Scientist: The target is a GNAT family N-acetyltransferase from Bacteroidota.

Target sequence: MMNFEYDIYCKDFEDLGLCELYDIMALRSEVFVVEQNCPYLDPDGKDKYCDHLMIYDVNEEKLVAYARIVPPGKSYRGYASIGRVVNSMKYRNTGLGKLLMANAIRLTKEYYPDKKIKISAQTYLSDFYQSFGFKKTGKEYLEDNIPHIAMVLD

Starting minibinder: LLPDEDAAVVIAPHPDFPGGLRVTPEARGDDPEARAVLLSALDAAIALLPSIDPSKTYRITARR

Computed backbone of the complex, before any changes:
């Protein structure tokens, strides 16, 4: 009797409705600022150039997962990127994170078919990203006091 | 769900957003075994995503 219904779609910044933008900022703030206890200015100016991948729970009418697709040159020269990967705490261990990332990769390859995808992954999630074919590059580093490593998907 | 199915995941085109998807996981219960079978179906659906046609409907099933 467990039935979820997810709407998965992606819009560029200019096509976002006001409520969609609010939902995105609320979810990102909830996880990256409040949950991680990291006072950081989460909107970094890149959002205006990105495509915004959203997963809504249809029954709850609630944004439950999000990622942004960053065009080549905005985060990494010569690479597309995926960032701000987040899902709601209530939906963890439900496969939602995998569903989000699989769609983010699919759409990034659709939008930028000639570009590899580079990310700055929190180190503790490196196994998760490796399961999609991402490979670590370079050394670990701190970003906002959290260990990260760059990873590339061919 | 059919009688020989314990879980299913439907991937369908989103009715309003071109290239968008509607994904509907369904399981025969909410006990730990039912969730594990559903996650197995979801993993199979996720593995299919890189090669899907977003204008088509796919139904992926699993059983215990």
């Amino acid at each position: 009797m467990m039935n979820f219904e997810y709407d998965i779609y992606c819009k560029d910044f200019e096509d976002l409705g006001l409520c969609e933008l609010y939902d995105i900022m609320a979810l990102r703030s909830e996880v990256f600022v409040v949950e991680q206890n990291c006072p950081y200015l989460d909107p970094d100016g890149k959002d205006k150039y990105c495509d915004h991948l959203m997963i809504y729970d249809v029954n709850e009418e609630k944004l439950v997962a999000y990622a942004r697709i960053v065009p080549p040159g905005k985060s990494y020269r010569g690479y597309a990127s995926i960032g701000r990967v987040v899902n709601s705490m209530k939906y963890r261990n439900t496969g939602l994170g995998k569903l989000l990332m699989a769609n983010a990769i699919r759409l990034t390859k659709e939008y930028y078919p000639d570009k590899k995808i580079k990310i700055s992954a929190q180190t503790y999630l490196s196994d998760f990203y490796q399961s999609f074919g991402f490979k670590k590059t370079g050394k670990e580093y701190l970003e906002d006091n959290i260990p990260h490593i760059a990873m590339v998907l061919d | 769900l059919l009688p020989d199915e314990d879980a299913a995941v439907v991937i369908a085109p989103h009715p309003d957003f071109p290239g968008g998807l509607r994904v509907t996981p369904e399981a025969r219960g909410d006990d730990p075994e039912a969730r594990a079978v559903l996650l197995s179906a979801l993993d199979a659906a996720i593995a299919l995503l890189p090669s899907i046609d977003p204008s088509k409907t796919y139904r992926i099933t699993a059983r215990r």

Colleague: Every structure and outcome here is a computer prediction, with no assay behind it.

Scientist: The first round is Phe17His. The binder's Phe17, in a loop, lies against target Tyr9 and Lys11. Briefly, what is predicted for binding?

Colleague: Essentially no effect, so the parent sequence stays. Histidine keeps Tyr9 but loses Lys11, suggesting that the lysine contact adds little.

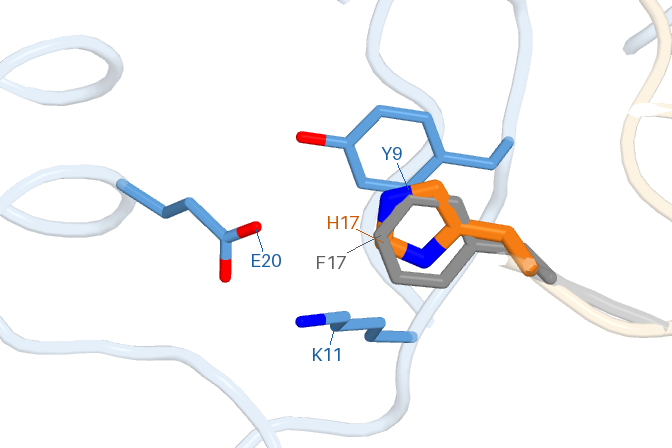
Phe17His near target Tyr9, Lys11 and Glu20, with the old side chain gray, the new one orange and target residues blue. Throughout, dashed lines are the polar contacts of just the one model drawn; some don't hold up in repeat predictions, and the text doesn't count them.

Scientist: Glu26, on the binder's second strand, touches target Asn3. Is the Glu26Arg variant predicted to bind less well than the parent sequence?

Colleague: No, far better, and it becomes the parent sequence. Arginine still touches Asn3, while binder Ala27 gains packing against target Met2, and binder Leu38 against target Phe4. This target strand carries the acidic Glu5 and Asp7, so removing a negative charge may let the binder settle closer.

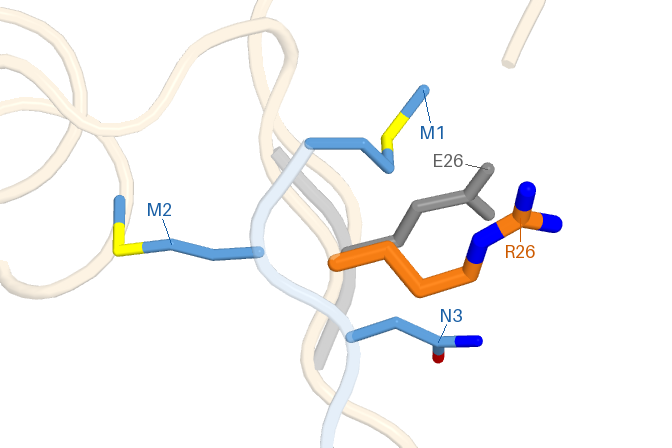
Glu26Arg beside target Met1, Met2 and Asn3.

Scientist: Next come Pro25Phe and Arg26Ser. Binder Pro25 makes a backbone hydrogen bond with target Phe4 and rests against Phe4 and Tyr6, while Arg26 touches target Asn3. Is affinity expected to increase?

Colleague: No real change is expected, so neither is kept. Phenylalanine retains proline's contacts and serine hydrogen-bonds to Asn3. Target Glu5 loses its salt bridge to binder Arg22 but gains a hydrogen bond to binder Thr24, so gains and losses may cancel.

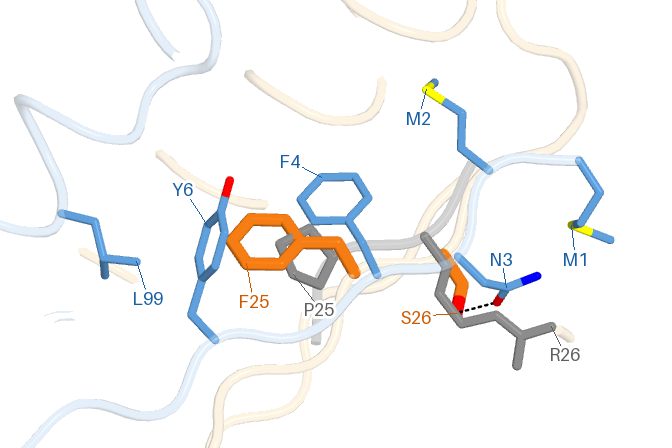
Pro25Phe and Arg26Ser with target Met1, Met2, Asn3, Phe4, Tyr6 and Leu99.

Scientist: Binder Arg22 forms salt bridges with target Glu5 and Asp7, and Asp43, on the binder's helix, forms one with target Lys98. What is the forecast for Arg22Gly with Asp43Glu?

Colleague: Predicted binding is greatly impaired, and both are dropped. The variant has no reliable placement on the target. Glycine removes the charge and favors strands poorly, making it the likelier culprit, but the swaps aren't separated.

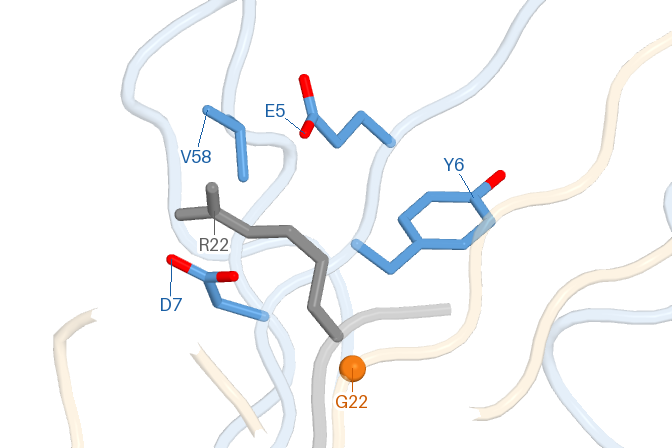
Arg22Gly, laid onto the earlier design's pose, with target Glu5, Tyr6, Asp7 and Val58.

Scientist: Phe17His returns, now alongside Arg26, with binder Phe17 still against target Tyr9 and Lys11. Is predicted binding any weaker?

Colleague: No, it is about as good, and phenylalanine stays. Again histidine holds only Tyr9, so either ring seems adequate.

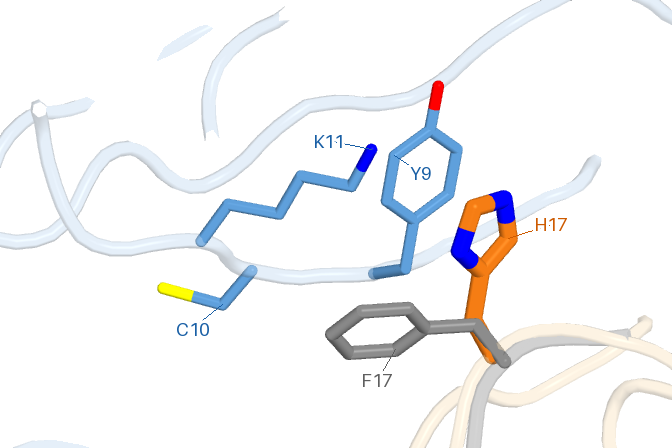
Phe17His beside target Tyr9, Cys10 and Lys11.

Scientist: Leu38, on the binder's helix, nestles against target Met2 and Phe4. Is Leu38Val expected to raise affinity?

Colleague: No, a decrease is expected, and leucine stays. Valine makes no lasting target contact, probably because it is too short for this hydrophobic patch. Binder Gly29 also loses its backbone bond to Met2, and binder Arg22 its salt bridge to target Glu5.

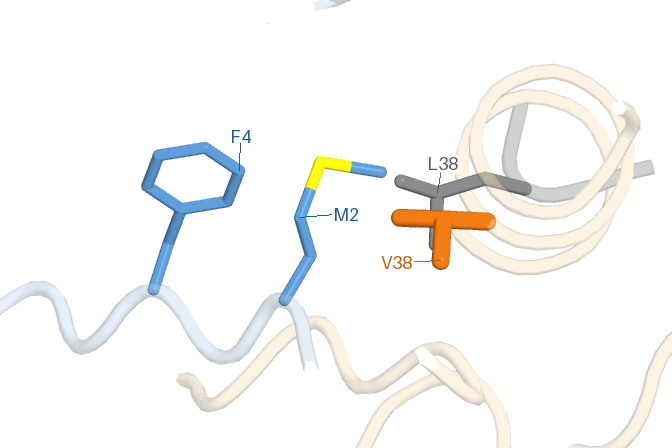
Leu38Val with target Met2 and Phe4.

Scientist: Now Val23Met with Leu38Trp. Binder Val23 bonds to the backbone of target Tyr6 and touches Ile8 and Leu99, while Leu38 meets target Met2 and Phe4. In short, the predicted effect?

Colleague: Binding is badly impaired in the prediction, so both are discarded. Methionine keeps valine's contacts, but tryptophan only grazes the target. The backbone bond from binder Pro25 to Phe4 goes, as do binder Arg22's contacts with target Glu5. The bulky ring may disturb the strand pairing, though methionine could contribute.

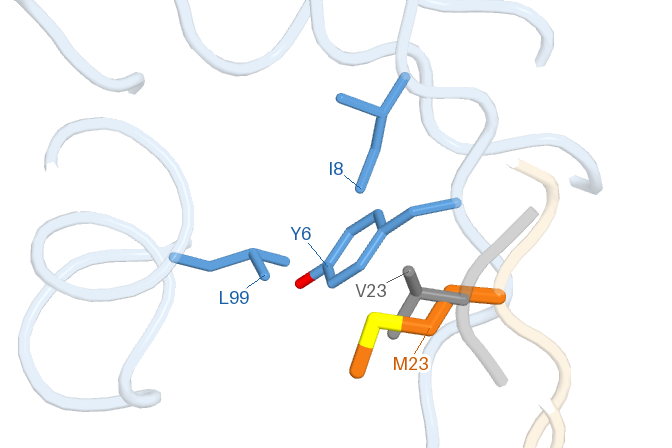
Val23Met with target Tyr6, Ile8 and Leu99.

Scientist: Binder Arg22 pairs with target Glu5 and Asp7, and binder Ile46 lies against Lys98 and Leu99 on a target helix. Does Arg22Pro with Ile46Arg bind less well in the model?

Colleague: Yes, far less well, and neither is kept. No dependable pose emerges. Proline removes the salt bridges and a backbone hydrogen-bond donor, while arginine brings positive charge toward Lys98 in place of a hydrophobic contact. Either could be responsible.

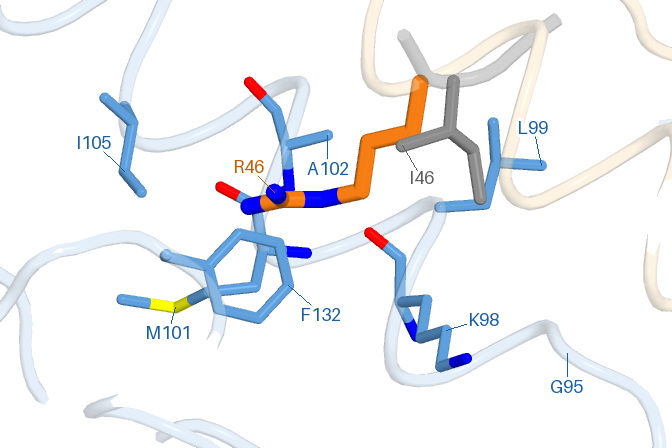
Ile46Arg, laid onto the earlier design's pose, with target Gly95, Lys98, Leu99, Met101, Ala102, Ile105 and Phe132.

Scientist: Binder Val10, on the first strand, has no persistent target contact, while Pro25 bonds to target Phe4 and touches Phe4 and Tyr6. Should we expect higher affinity from Val10Thr with Pro25Leu?

Colleague: Yes, an increase is expected, and both enter the parent sequence. Threonine makes no lasting contact either, leucine has proline's partners, and binder Arg26 eases off target Asn3. The contacts don't explain the gain, and neither swap can take sole credit.

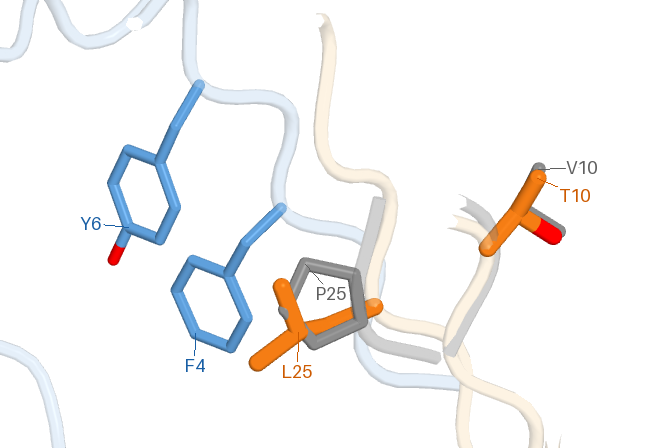
Pro25Leu and Val10Thr, with target Phe4 and Tyr6.

Scientist: Binder Leu21 makes a backbone bond with target Ile8, and binder Leu39 touches target Thr94. Briefly, Leu21Phe with Leu39Phe, and predicted binding?

Colleague: The pair impairs it and is dropped. Both old contacts survive, and Phe21 reaches target Arg106. However, binder Ile52 loses Arg106, and binder Leu38 loses target Phe4. A larger residue at 39 might unsettle its neighbor, but this round can't apportion blame.

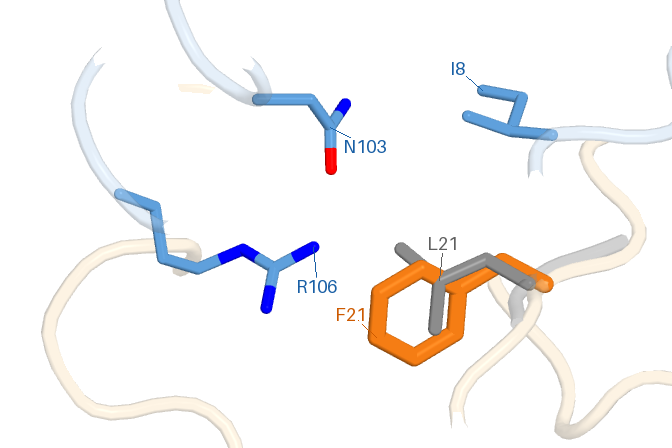
Leu21Phe with target Ile8, Asn103 and Arg106.

Scientist: What about Leu21Tyr with Arg26Ile? Binder Leu21 has its bond to target Ile8, and Arg26 now only brushes target Met2 and Asn3. Is predicted binding weaker?

Colleague: Yes, weaker, so the parent sequence stands. Tyrosine keeps the bond and touches target Arg106, which binder Ile52 loses. Isoleucine merely skims target Met1, Met2 and Asn3. Tyrosine's hydroxyl or the loss of a polar residue at 26 could be the cost.

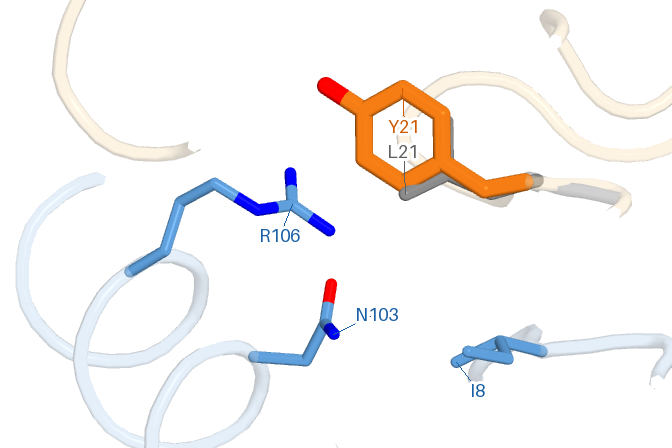
Leu21Tyr with target Ile8, Asn103 and Arg106.

Scientist: Then Leu21Val alone, at that same backbone bond to target Ile8. Is an increase in affinity expected?

Colleague: No, a decrease, and leucine stays. Valine keeps the bond and adds packing on Ile8, and binder Val23 and Arg26 gain contacts, though binder Ile52 again loses target Arg106. More contacts needn't mean a better fit, and valine may simply be too small here.

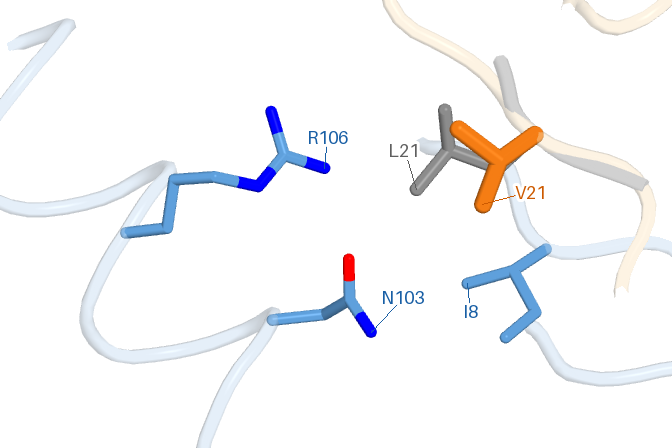
Leu21Val with target Ile8, Asn103 and Arg106.

Scientist: Arg35, on the binder's helix, leans on target Met2. What does Arg35Gln do to predicted binding?

Colleague: Very little, and it isn't adopted. Glutamine touches Met2 too, so the contact probably relies on the side chain's carbon stem rather than its charge.

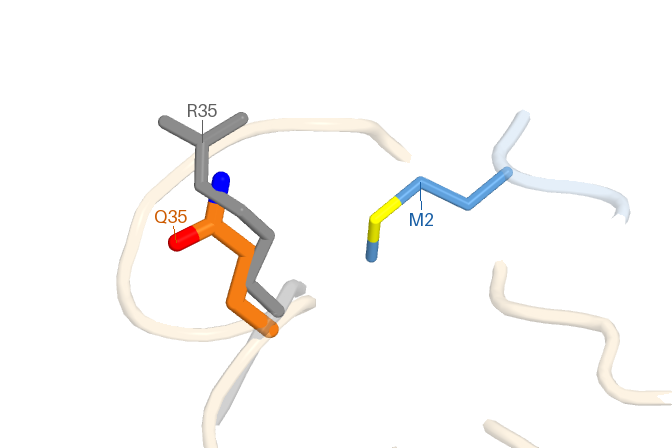
Arg35Gln with target Met2.

Scientist: Binder Thr24 lightly touches target Asn3, Phe4 and Glu5. Is Thr24Ser predicted to bind less well?

Colleague: No, about as well, and threonine stays. Serine still brushes Phe4 and Glu5, so the missing methyl group seems to matter little.

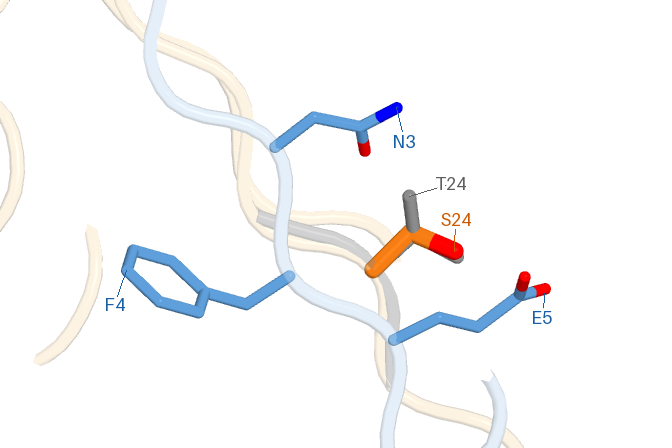
Thr24Ser with target Asn3, Phe4 and Glu5.

Scientist: Binder Leu21 bonds to target Ile8, while Ala62, on the binder's third strand, makes no consistent target contact. Is Leu21Lys with Ala62Val expected to increase affinity?

Colleague: No, a decrease is expected, and both are dropped. The backbone bond persists and Val62 gains no steady partner. Binder Arg26 gains a hydrogen bond to target Asn3, but binder Ile52 loses target Arg106. Lysine might be repelled by that arginine, or valine might disturb the binder's fold.

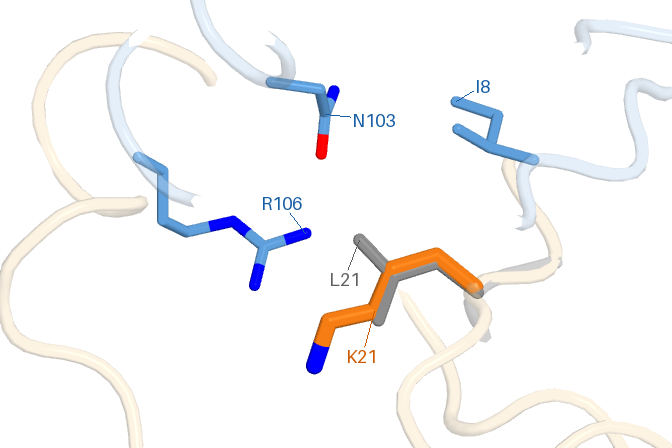
Leu21Lys with target Ile8, Asn103 and Arg106.

Scientist: Now Leu21Ile with Arg26Asn, where the binder's leucine bonds to target Ile8 and its arginine grazes target Met2 and Asn3. In brief, the predicted effect on binding?

Colleague: Essentially none, so the parent sequence holds. Isoleucine keeps the bond and packs against Ile8, and asparagine hydrogen-bonds to Asn3. Met2 trades binder Leu38 for binder Asp30. This suggests that a leucine-sized residue serves at 21, and that 26 needn't be positive.

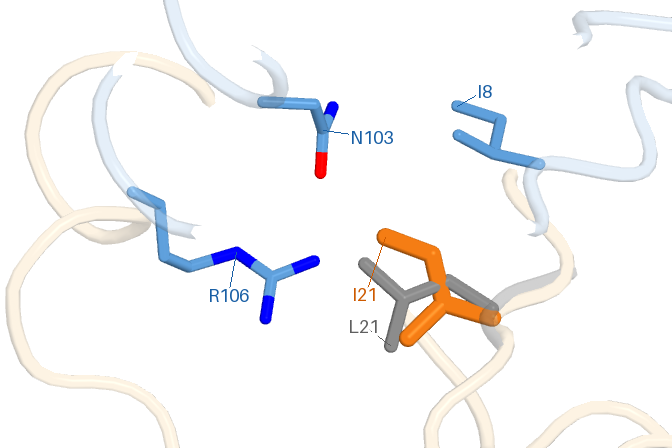
Leu21Ile with target Ile8, Asn103 and Arg106.

Scientist: Binder Leu1 touches target Met1, and Leu25 bonds to target Phe4 while resting on Phe4 and Tyr6. Does Leu1Met with Leu25Ala bind less well in the prediction?

Colleague: No, about equally well, and neither is adopted. Methionine keeps the contact at position 1. Alanine loses the packing on both rings but retains the backbone bond, so side-chain bulk at 25 seems dispensable.

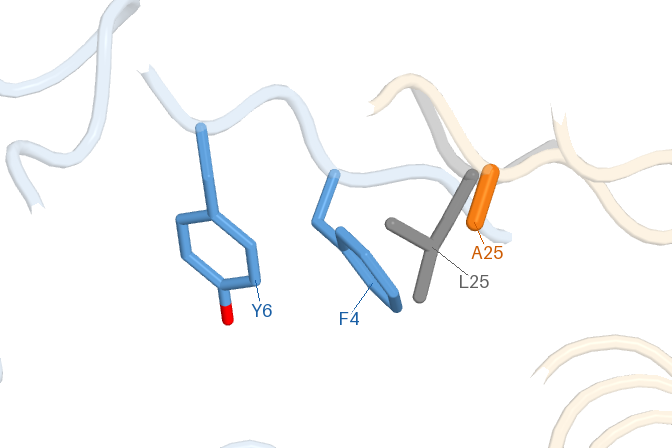
Leu25Ala with target Phe4 and Tyr6.

Scientist: Take Leu21Phe by itself, again where the binder's backbone meets target Ile8. Is affinity expected to rise?

Colleague: No appreciable change is expected, and leucine stays. Phenylalanine keeps the bond and takes over target Arg106 from binder Ile52, so losing that Ile52 contact isn't always costly. The earlier decline with Leu39Phe therefore points to that swap, alone or in combination.

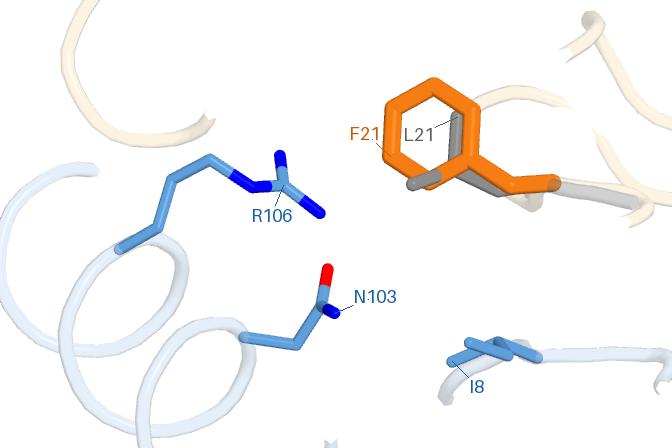
Leu21Phe alone, with target Ile8, Asn103 and Arg106.

Scientist: Which design comes out best overall?

Colleague: The one carrying Val10Thr, Pro25Leu and Glu26Arg. Its modelled interface is confident, and it is predicted to bind far better than the starting design.

Final sequence: LLPDEDAAVTIAPHPDFPGGLRVTLRARGDDPEARAVLLSALDAAIALLPSIDPSKTYRITARR

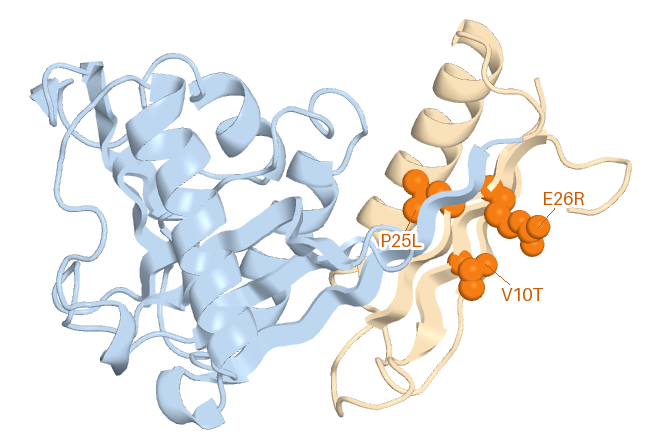
The whole final complex, with the target pale blue, the binder pale orange and side chains that differ from the start as orange spheres.

Scientist: So what does this target want from a binder?

Colleague: The predictions favor a strand paired with the target's first strand, with backbone bonds from binder positions 21, 23, 25, 27 and 29 to target Ile8, Tyr6, Phe4 and Met2. They favor arginine at 22, facing target Glu5 and Asp7, and arginine or a neutral polar residue at 26. Leucine suits 21, where phenylalanine and probably isoleucine also serve. On the binder's helix, Leu38 fits target Met2 and Phe4, Leu39, Leu42 and Ile46 cover target Thr94, Gly95, Lys98 and Leu99, and Asp43 pairs with Lys98. Binder positions 17, 24, 25 and 35 look more forgiving.

The predictions argue against glutamate at 26, valine at 21 or 38, and probably phenylalanine at 39. On the evidence of paired swaps only, they also caution against glycine or proline at 22, tyrosine or lysine at 21, tryptophan at 38 and arginine at 46.